# Designing a minibinder for XisI: greasy patches, stray charges and open backbone

The target is XisI protein, from Chloroflexota; the sequence used may be one domain of it. The site poses a mixed chemical problem. Helix residues such as Ala80, Ile84 and Met102 want greasy cover, but Arg81, Glu85 and Glu101 sit among them and carry charge. Alongside run the loops around Trp74 to Gly78 and Phe97 to Pro99, where exposed backbone can take hydrogen bonds. A binder has to bury the first kind of surface without leaving the other two unanswered.

The structures and the binding outcomes described here all come from computer models; none was measured in a laboratory.

Target sequence: MDRLRDYRLIIQRILGEHLENAPQEEDVETVSVSDKAGEHYLLLEMGWQPPRRIYNVVFHLRLKEGKIWVEQDWTEYGIARELIESGIPAEVIELGFQPPEMRPYIEWSASTAGRH

The binder is an 85-residue minibinder. Three strands and a long helix, helix 2, supply most of its contacts, and a short third helix adds a few more.

Starting design: SNYKVMFLQAGNGILLFLLIDENGRQFFLEVPVEDIYDKEALKEIIKRETGERDEKTLNKVIEIMQELYEIQKKHNPGYFGKLRR

This is the structural model for those sequences.
């Protein structure tokens, strides 16, 4: 079974659920966007609530080099949490909005070997 | 036990961490942002979610959580704008 295909199916389901559950406001449209290659998946909000222009990337997921990159996440629950709860291994997930120093794990205390 | 610790995201005044123990068990911790420097509050959250009782382990996990928060705040301060509006 192609793991990438499984990841895409999970991402597409999550994207569809968020689109279906998006707040229904007359002045704000929520849309899902993906590229033809199935490498980028975005949920966008756009509209006008004068005097403000509404244009937000609610979340942006990107398949790159066997990883799922969370490039943006404005969701309350956490899109990475949804991915993990859907069975995607945490080591497959990269948090692109975080500084590189924070990569998905920090080993507890083992990385401080040599203190004693 | 050893834990791997990830900082997953922040929103609506809550910091979301993932802890993974040596057996691969996963624990999501929701930490109010006002509690990130409150060691006793953090100990209670970790104990509740994981059952961990060893004080040395608790203190080390807390240190890592605080370090991750500090790294994110230092290198991407705009990320926490929605936490401080």

Each design below changes several residues of the working design at once. If it is predicted to be better, all its mutations are carried forward; otherwise all are dropped.

## Leu8Val/Leu16Ile/Phe28Asn/Lys56Phe

Three of these mutations trim strand residues. Leu8 lightly touches a greasy pocket around the target's Ala80, Ile84 and Leu95, Leu16 lies on Arg81, and Phe28 covers Arg81, Ile84 and Glu85. Lys56, on helix 2, has no steady contact.

The design is predicted to diminish binding greatly, so the working design is unchanged. The model finds no trustworthy docked arrangement, leaving no new contacts to read. One plausible factor is Phe28Asn, which puts a small polar side chain where a large greasy ring had covered Ile84.

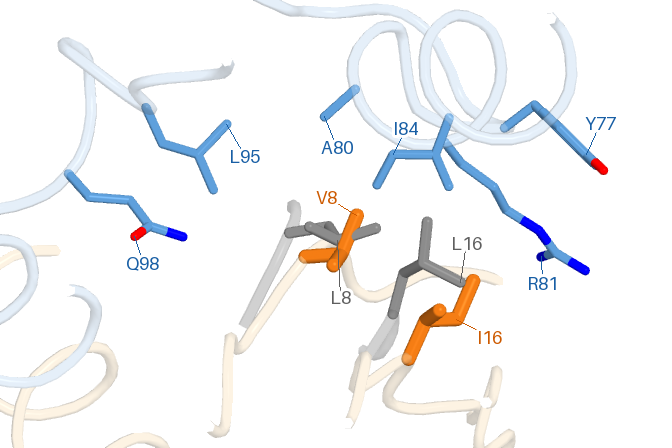
Leu8Val and Leu16Ile near the target's Ala80, Arg81, Ile84 and Leu95, with old side chains in gray, new ones in orange and target residues in blue. Here and below, any dashes link polar atoms that lie close in one sampled model; the text counts only contacts that most of the models share.

## Leu16Phe/Gln72Ala/His75Tyr/Lys82Asn

Leu16 rests on the target's Arg81. On helix 2, Gln72 touches Pro99 and Met102, and His75 touches Pro99. Lys82, on helix 3, lies against Trp74.

This is expected to be a much weaker binder, and none of the four is kept. The binder shifts on the target. Phe16 leaves Arg81 and only grazes Glu76 and Tyr77, while Ala72 keeps Met102 but loses Pro99. Tyr75 does well locally, holding Pro99 and adding a hydrogen bond to Glu101. Asn82 stays on Trp74. The loss may owe something to Ala72, whose short side chain covers less surface, but the shift blurs any single cause.

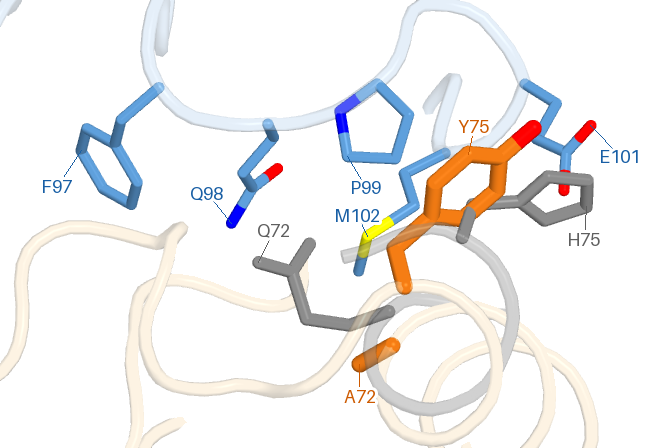
His75Tyr and Gln72Ala beside the target's Phe97, Pro99, Glu101 and Met102.

## Met6Phe/Phe7Tyr/Glu30Ile/Leu68Met

Met6 touches the target's Pro104 and Tyr105. Phe7 touches Met102, and its backbone hydrogen-bonds to Gln98. Glu30, on strand 3, forms a salt bridge with Arg81, and Leu68, on helix 2, covers Met102 and Ile106.

Binding is predicted to weaken by a large margin, so the working design stands. Phe6 and Met68 both find greasy partners, and Tyr7 keeps its backbone bond but not Met102. Ile30 merely grazes Arg81. The likeliest weakness is there, since an uncharged side chain cannot pair with arginine's positive charge.

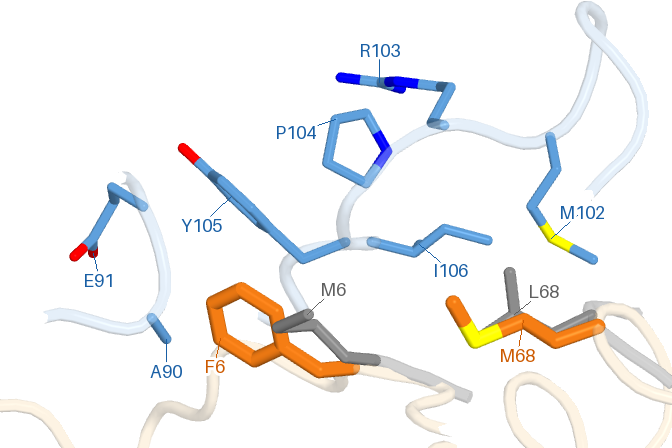
Leu68Met and Met6Phe around the target's Ala90, Met102, Tyr105 and Ile106.

## Leu16Ile/Glu30Asp/Lys60Phe/Ile71Leu

Leu16 and Glu30 both engage the target's Arg81, Glu30 through its salt bridge. On helix 2, Lys60 lies on Trp108 and Ile71 on Met102.

The design is predicted to weaken binding, though less drastically than the ones before it, and it is set aside. Ile16 still touches Arg81, and Asp30 still makes the salt bridge. Phe60 moves from Trp108 to Ser109 and Ala113, and Leu71 only brushes Pro99. The lost cover on Met102 and Trp108 may be the cost.

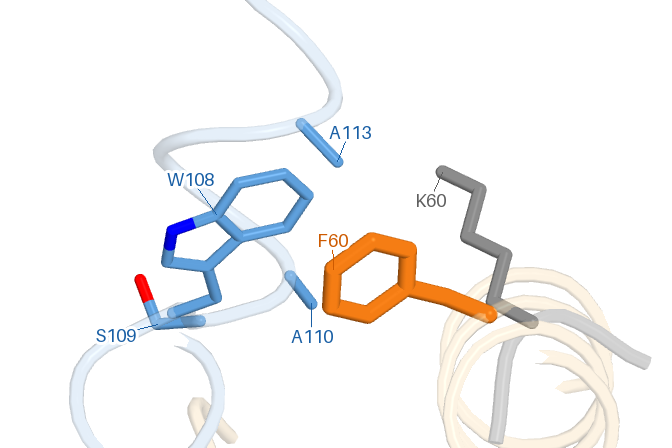
Lys60Phe near the target's Trp108, Ser109 and Ala113.

## Gln9Asn/Ile14Lys/Leu68Gln

The side chain of Gln9, on strand 1, hydrogen-bonds to the backbone of the target's Thr75 and Glu76 and lies against Gly78. Ile14, on strand 2, touches nothing steadily. Leu68 covers Met102 and Ile106.

This one is predicted to boost binding, and all three mutations enter the working design. Asn9 repeats every contact of Gln9 with a shorter side chain. Lys14 still has no steady partner, and Gln68 keeps Met102 but gives up Ile106. Elsewhere Leu8 settles on Ala80, while Gln72 loses Met102. These contacts do not clearly explain the gain.

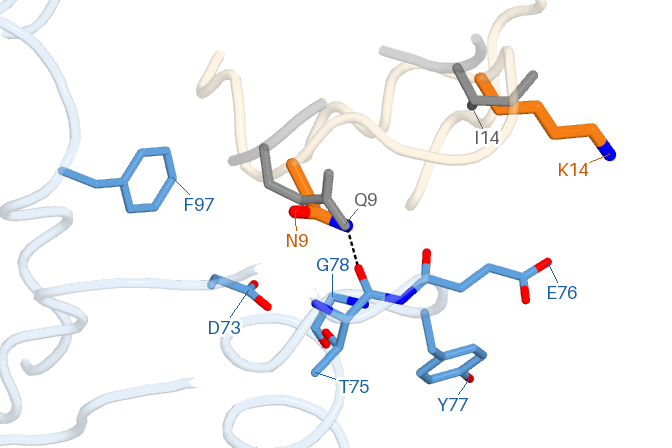
Gln9Asn and Ile14Lys, with the target's Thr75, Glu76 and Gly78.

## Gly11Ala/Glu30Asp/Tyr79Arg

Gly11, near the end of strand 1, has no steady contact. Glu30 pairs with the target's Arg81, and Tyr79, on helix 3, lies on Phe97.

Predicted binding is essentially unchanged, so the mutations are not carried forward. Ala11 now touches Trp74, and Asp30 keeps the salt bridge. Arg79 stays on Phe97 while hydrogen-bonding to the target's own Gln72 and to the backbone of Asp73. The binder also shifts, costing Phe7 its backbone bond to Gln98 and Asn9 its place on Gly78. Gains and losses may simply cancel.

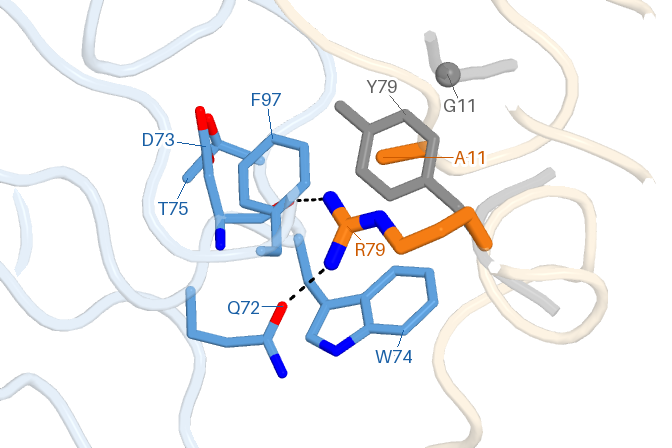
Tyr79Arg and Gly11Ala by the target's Gln72, Asp73, Trp74 and Phe97.

## Asn12Ala/Leu18Asp/Arg84Leu

Asn12, in a loop, hydrogen-bonds to the target's Glu76. Leu18, on strand 2, lightly touches Ile84 and Ala90. Arg84, on helix 3, hydrogen-bonds to the backbone of Asp73 and covers Trp74, Thr75 and Glu76.

The design is expected to be a far weaker binder, and the working design remains. Ala12 keeps only a nonpolar contact with Glu76, Asp18 sits in the same greasy spot as before, and Leu84 touches nothing steadily. Lys82 picks up bonds to the backbone of Asp73 and Thr75, which evidently does not make up the difference in the model. A likely factor is the loss of polar side chains that had answered a polar loop.

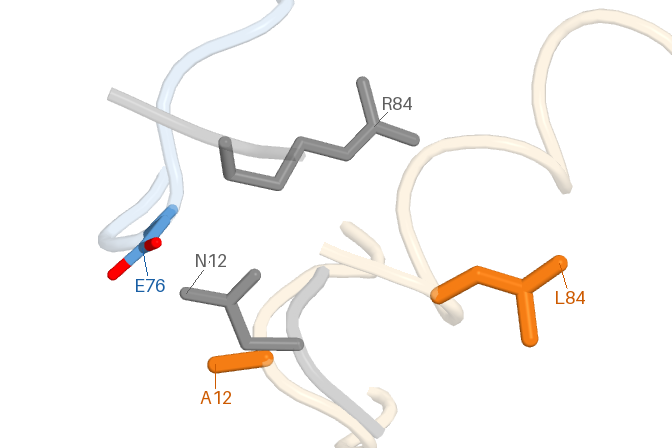
Arg84Leu and Asn12Ala near the target's Glu76, with the old binder laid onto the new pose.

## Lys4Glu/Phe28Tyr/Glu67Gln

Lys4, on strand 1, has no steady contact. Phe28 covers the target's Arg81, Ile84 and Glu85, and Glu67, on helix 2, lies on Tyr105.

A large drop in binding is predicted, and all three mutations are dropped. Tyr28 holds only Arg81, and Gln67 loses Tyr105. Glu4 now grazes Ile106, Glu107 and Trp108. Bringing a negative charge close to Glu107 is probably unhelpful, though the other two changes also cost contact.

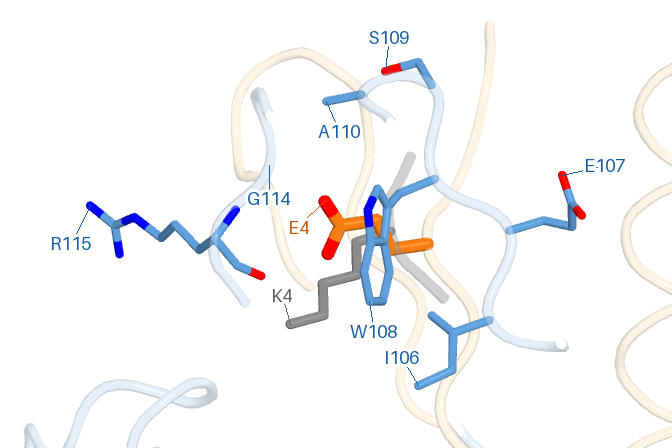
Lys4Glu close to the target's Ile106, Glu107 and Trp108.

## Phe7Met/Leu16Lys/Phe28Ile

Phe7 contributes a backbone hydrogen bond to the target's Gln98. Leu16 rests on Arg81, and Phe28 spans Arg81, Ile84 and Glu85.

Predicted binding weakens greatly, so the working design does not change. Met7 keeps the backbone bond. Lys16 trades Arg81 for a hydrogen bond to the backbone of Glu76, and Ile28 reaches only Arg81. Isoleucine is greasy but smaller than phenylalanine, which may be why Ile84 and Glu85 lose their cover.

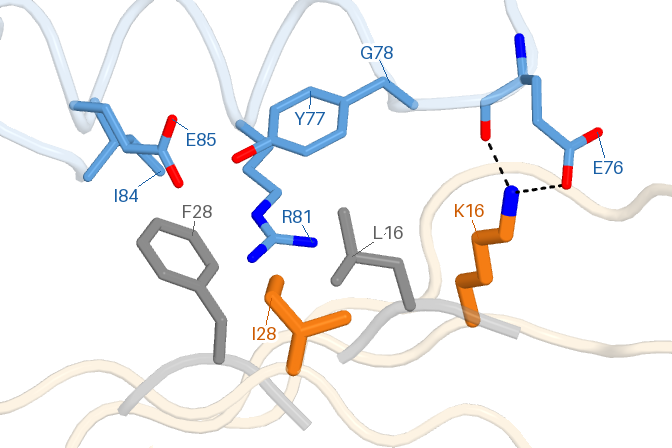
Leu16Lys and Phe28Ile around the target's Glu76, Arg81, Ile84 and Glu85.

## Lys4Arg/Leu8Lys/Leu18Ala

Lys4 has no steady partner. Leu8, on strand 1, lies on the target's Ala80, and Leu18 lightly touches Ile84 and Ala90.

The design is predicted to diminish binding severely and is not adopted. No reliable docked arrangement emerges, so its contacts cannot be compared. Leu8Lys is a reasonable suspect, because it places a positive charge in a greasy spot.

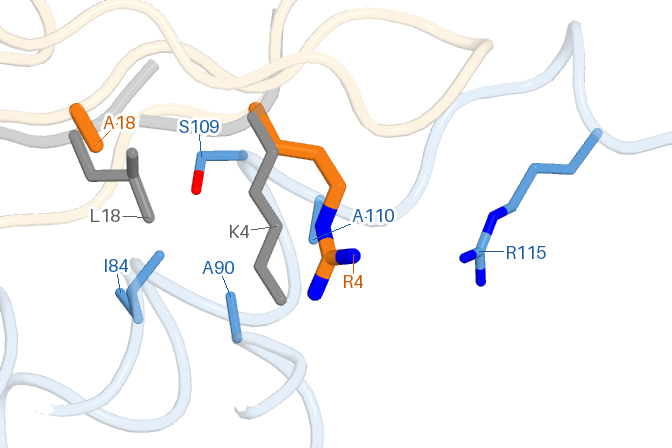
Lys4Arg and Leu18Ala near the target's Ile84, Ala90 and Ser109, with the variant laid onto the earlier design's pose.

## Asn12His/Ile20Leu/Tyr79Leu/Lys82Met

Asn12 hydrogen-bonds to the target's Glu76, and Ile20, on strand 2, grazes Ala90. On helix 3, Tyr79 lies on Phe97 and Lys82 on Trp74.

This is expected to be a weaker binder, and the working design is retained. His12 touches Glu76 without the hydrogen bond, and Leu20 behaves like Ile20. Leu79 swaps Phe97 for Trp74, and Met82 has no steady contact. Losing the aromatic partner for Phe97 may contribute.

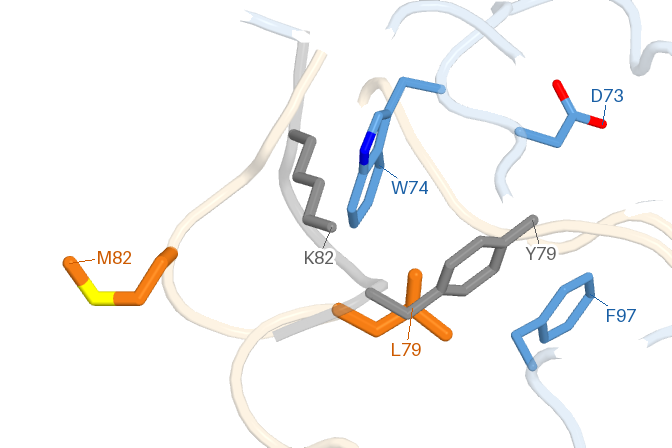
Tyr79Leu and Lys82Met beside the target's Asp73, Trp74 and Phe97.

## Leu18Ile/Ile64Ala/Ile71Phe

Leu18 lightly touches the target's Ile84 and Ala90. On helix 2, Ile64 lies on Ser109, and Ile71 covers Glu101, Met102 and Tyr105.

Binding is predicted to fall sharply, and nothing is carried forward. Ile18 actually meets Ile84 more firmly. Ala64, however, only grazes Trp108, and Phe71 holds Met102 and gains Pro99 but leaves Glu101 and Tyr105. Ala64 is probably too small to replace the cover isoleucine gave.

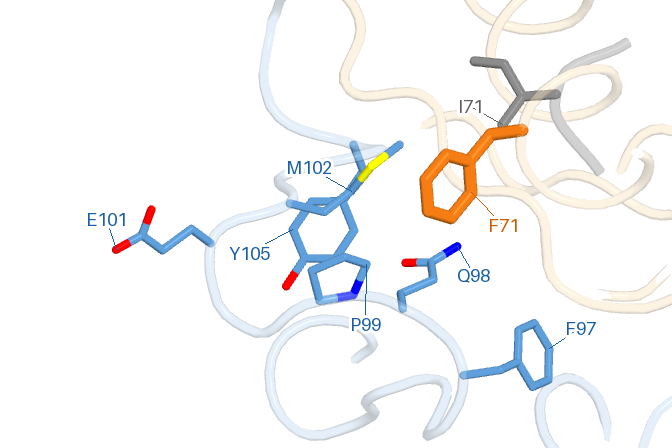
Ile71Phe among the target's Pro99, Glu101, Met102 and Tyr105.

## Asn9Tyr/Gln72Tyr/His75Tyr

Asn9 hydrogen-bonds to the backbone of the target's Thr75 and Glu76 and lies on Gly78. Gln72 touches Gln98, and His75 touches Pro99 and Glu101.

The trio is expected to bind much more weakly, so the working design persists. Tyr9 keeps Gly78 and the bond to Glu76 but loses the one to Thr75. Tyr72 moves to Phe97, and Tyr75 matches the contacts of His75. The bulk of Tyr9 may fit poorly where a short polar side chain had served.

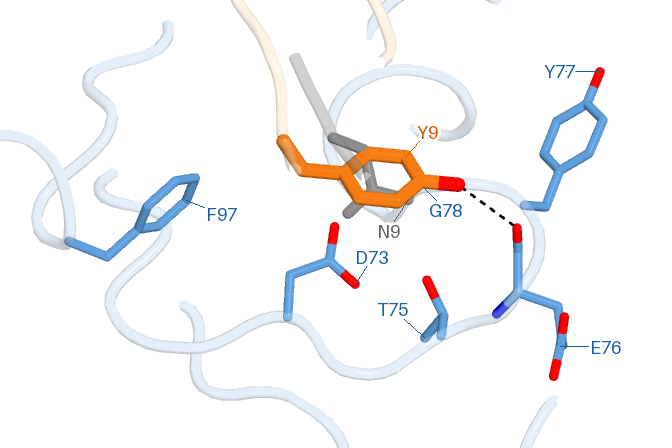
Asn9Tyr by the target's Thr75, Glu76 and Gly78.

## Phe28Tyr/Ile64Ala/Ile71Glu/His75Gln

Phe28 covers the target's Arg81, Ile84 and Glu85. Ile64 lies on Ser109, Ile71 on Glu101, Met102 and Tyr105, and His75 on Pro99 and Glu101.

A severe loss of binding is predicted, and the working design carries on unaltered. The model cannot place this binder dependably, so no contacts can be described. Ile71Glu is a likely contributor, since it would bring a negative charge toward Glu101 and Met102.

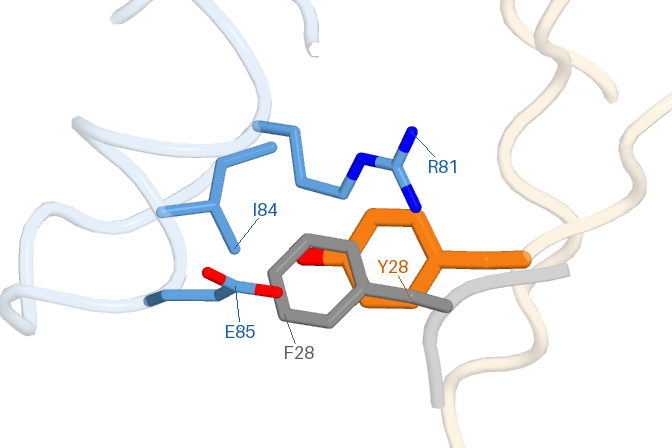
Phe28Tyr facing the target's Arg81, Ile84 and Glu85.

## Lys4Arg/Glu30Asp/Gln72Met/His75Tyr

Lys4 has no steady contact, and Glu30 pairs with the target's Arg81. Gln72 touches only Gln98, and His75 lies on Pro99 and Glu101.

The combination is predicted to strengthen binding, and all four mutations join the working design. Met72 now covers Phe97, Gln98 and Met102. Tyr75 keeps both of its partners, Asp30 keeps the salt bridge, and Arg4 lightly touches Glu91, Ile106 and Glu107. Ile71 also gains Pro99. The greasy reach of Met72 is the most visible improvement, though the four were not tested apart.

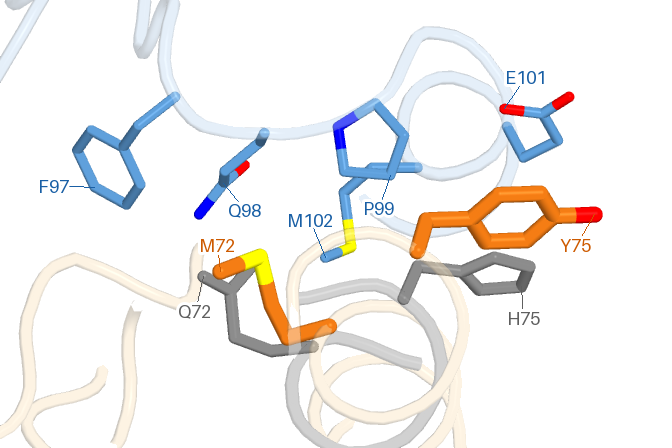
Gln72Met and His75Tyr over the target's Phe97, Pro99, Glu101 and Met102.

## Asn2Phe/Leu18Trp/Glu22Gln

Asn2, near the start of the chain, touches the target's Ser111. Leu18 lightly touches Ile84 and Ala90, and Glu22, in a loop, touches nothing steadily.

The design is predicted to weaken binding, and its mutations are left out. Phe2 moves to Trp108, and Trp18 presses more fully on Ile84 and Ala90. Yet Asn9 loses Gly78 and Phe28 loses Glu85. The large Trp18 may disturb its neighbors, so that added contact in one place costs contact in another.

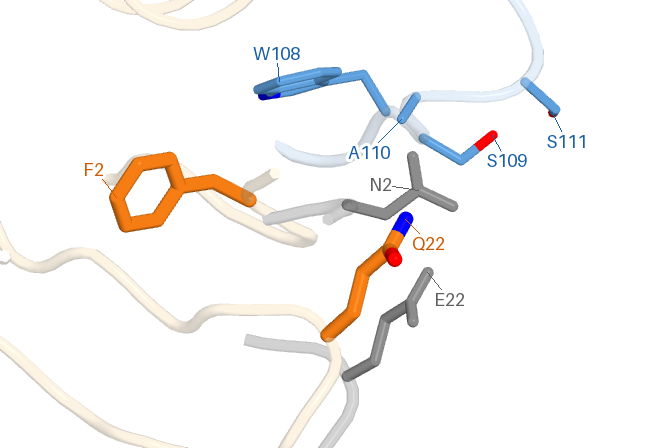
Asn2Phe and Glu22Gln near the target's Trp108, Ser109 and Ser111.

## The final design

The best design overall is the one that took in Lys4Arg/Glu30Asp/Gln72Met/His75Tyr on top of Gln9Asn/Ile14Lys/Leu68Gln. It is predicted to bind far better than the starting design, with a confidently modelled interface. One blemish remains: the binder's Arg85 sits near the target's Arg52, and like charges repel.

Final design: SNYRVMFLNAGNGKLLFLLIDENGRQFFLDVPVEDIYDKEALKEIIKRETGERDEKTLNKVIEIMQEQYEIMKKYNPGYFGKLRR

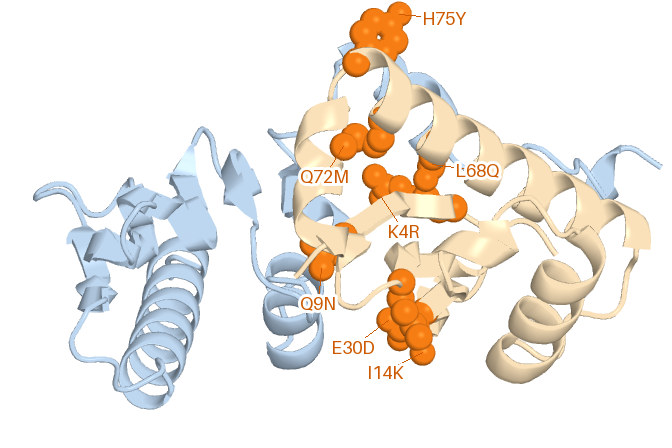
The whole final complex, with the target in pale blue, the binder in pale orange and the side chains that differ from the start as orange spheres.

## What this target wants from a binder

The predictions favor an acidic residue at position 30 to pair with the target's Arg81. Glutamate and aspartate both keep that salt bridge, while isoleucine appeared only in a much weaker design. Beside it, Phe28 looks valuable: asparagine, isoleucine and tyrosine all came in designs with large predicted losses. Leucine remains the safest choice at 8, 16 and 18, although every replacement there was tested in company.

On helix 2, the predictions favor greasy side chains facing Met102 and its surroundings, with isoleucine at 64 and 71 and methionine at 72. Tyrosine at 75 suits Pro99 and Glu101, but it appeared in both weaker and stronger designs, so it is no guarantee. Position 68 tolerates glutamine.

The loop from Asp73 to Gly78 wants compact or flexible polar side chains that can reach its backbone: asparagine at 9, and lysine at 82. Things to avoid are negative charge near Glu101 or Glu107, alanine where isoleucine gives cover, and bulk added for its own sake. Because the mutations were made in groups, these remain leanings, not rules.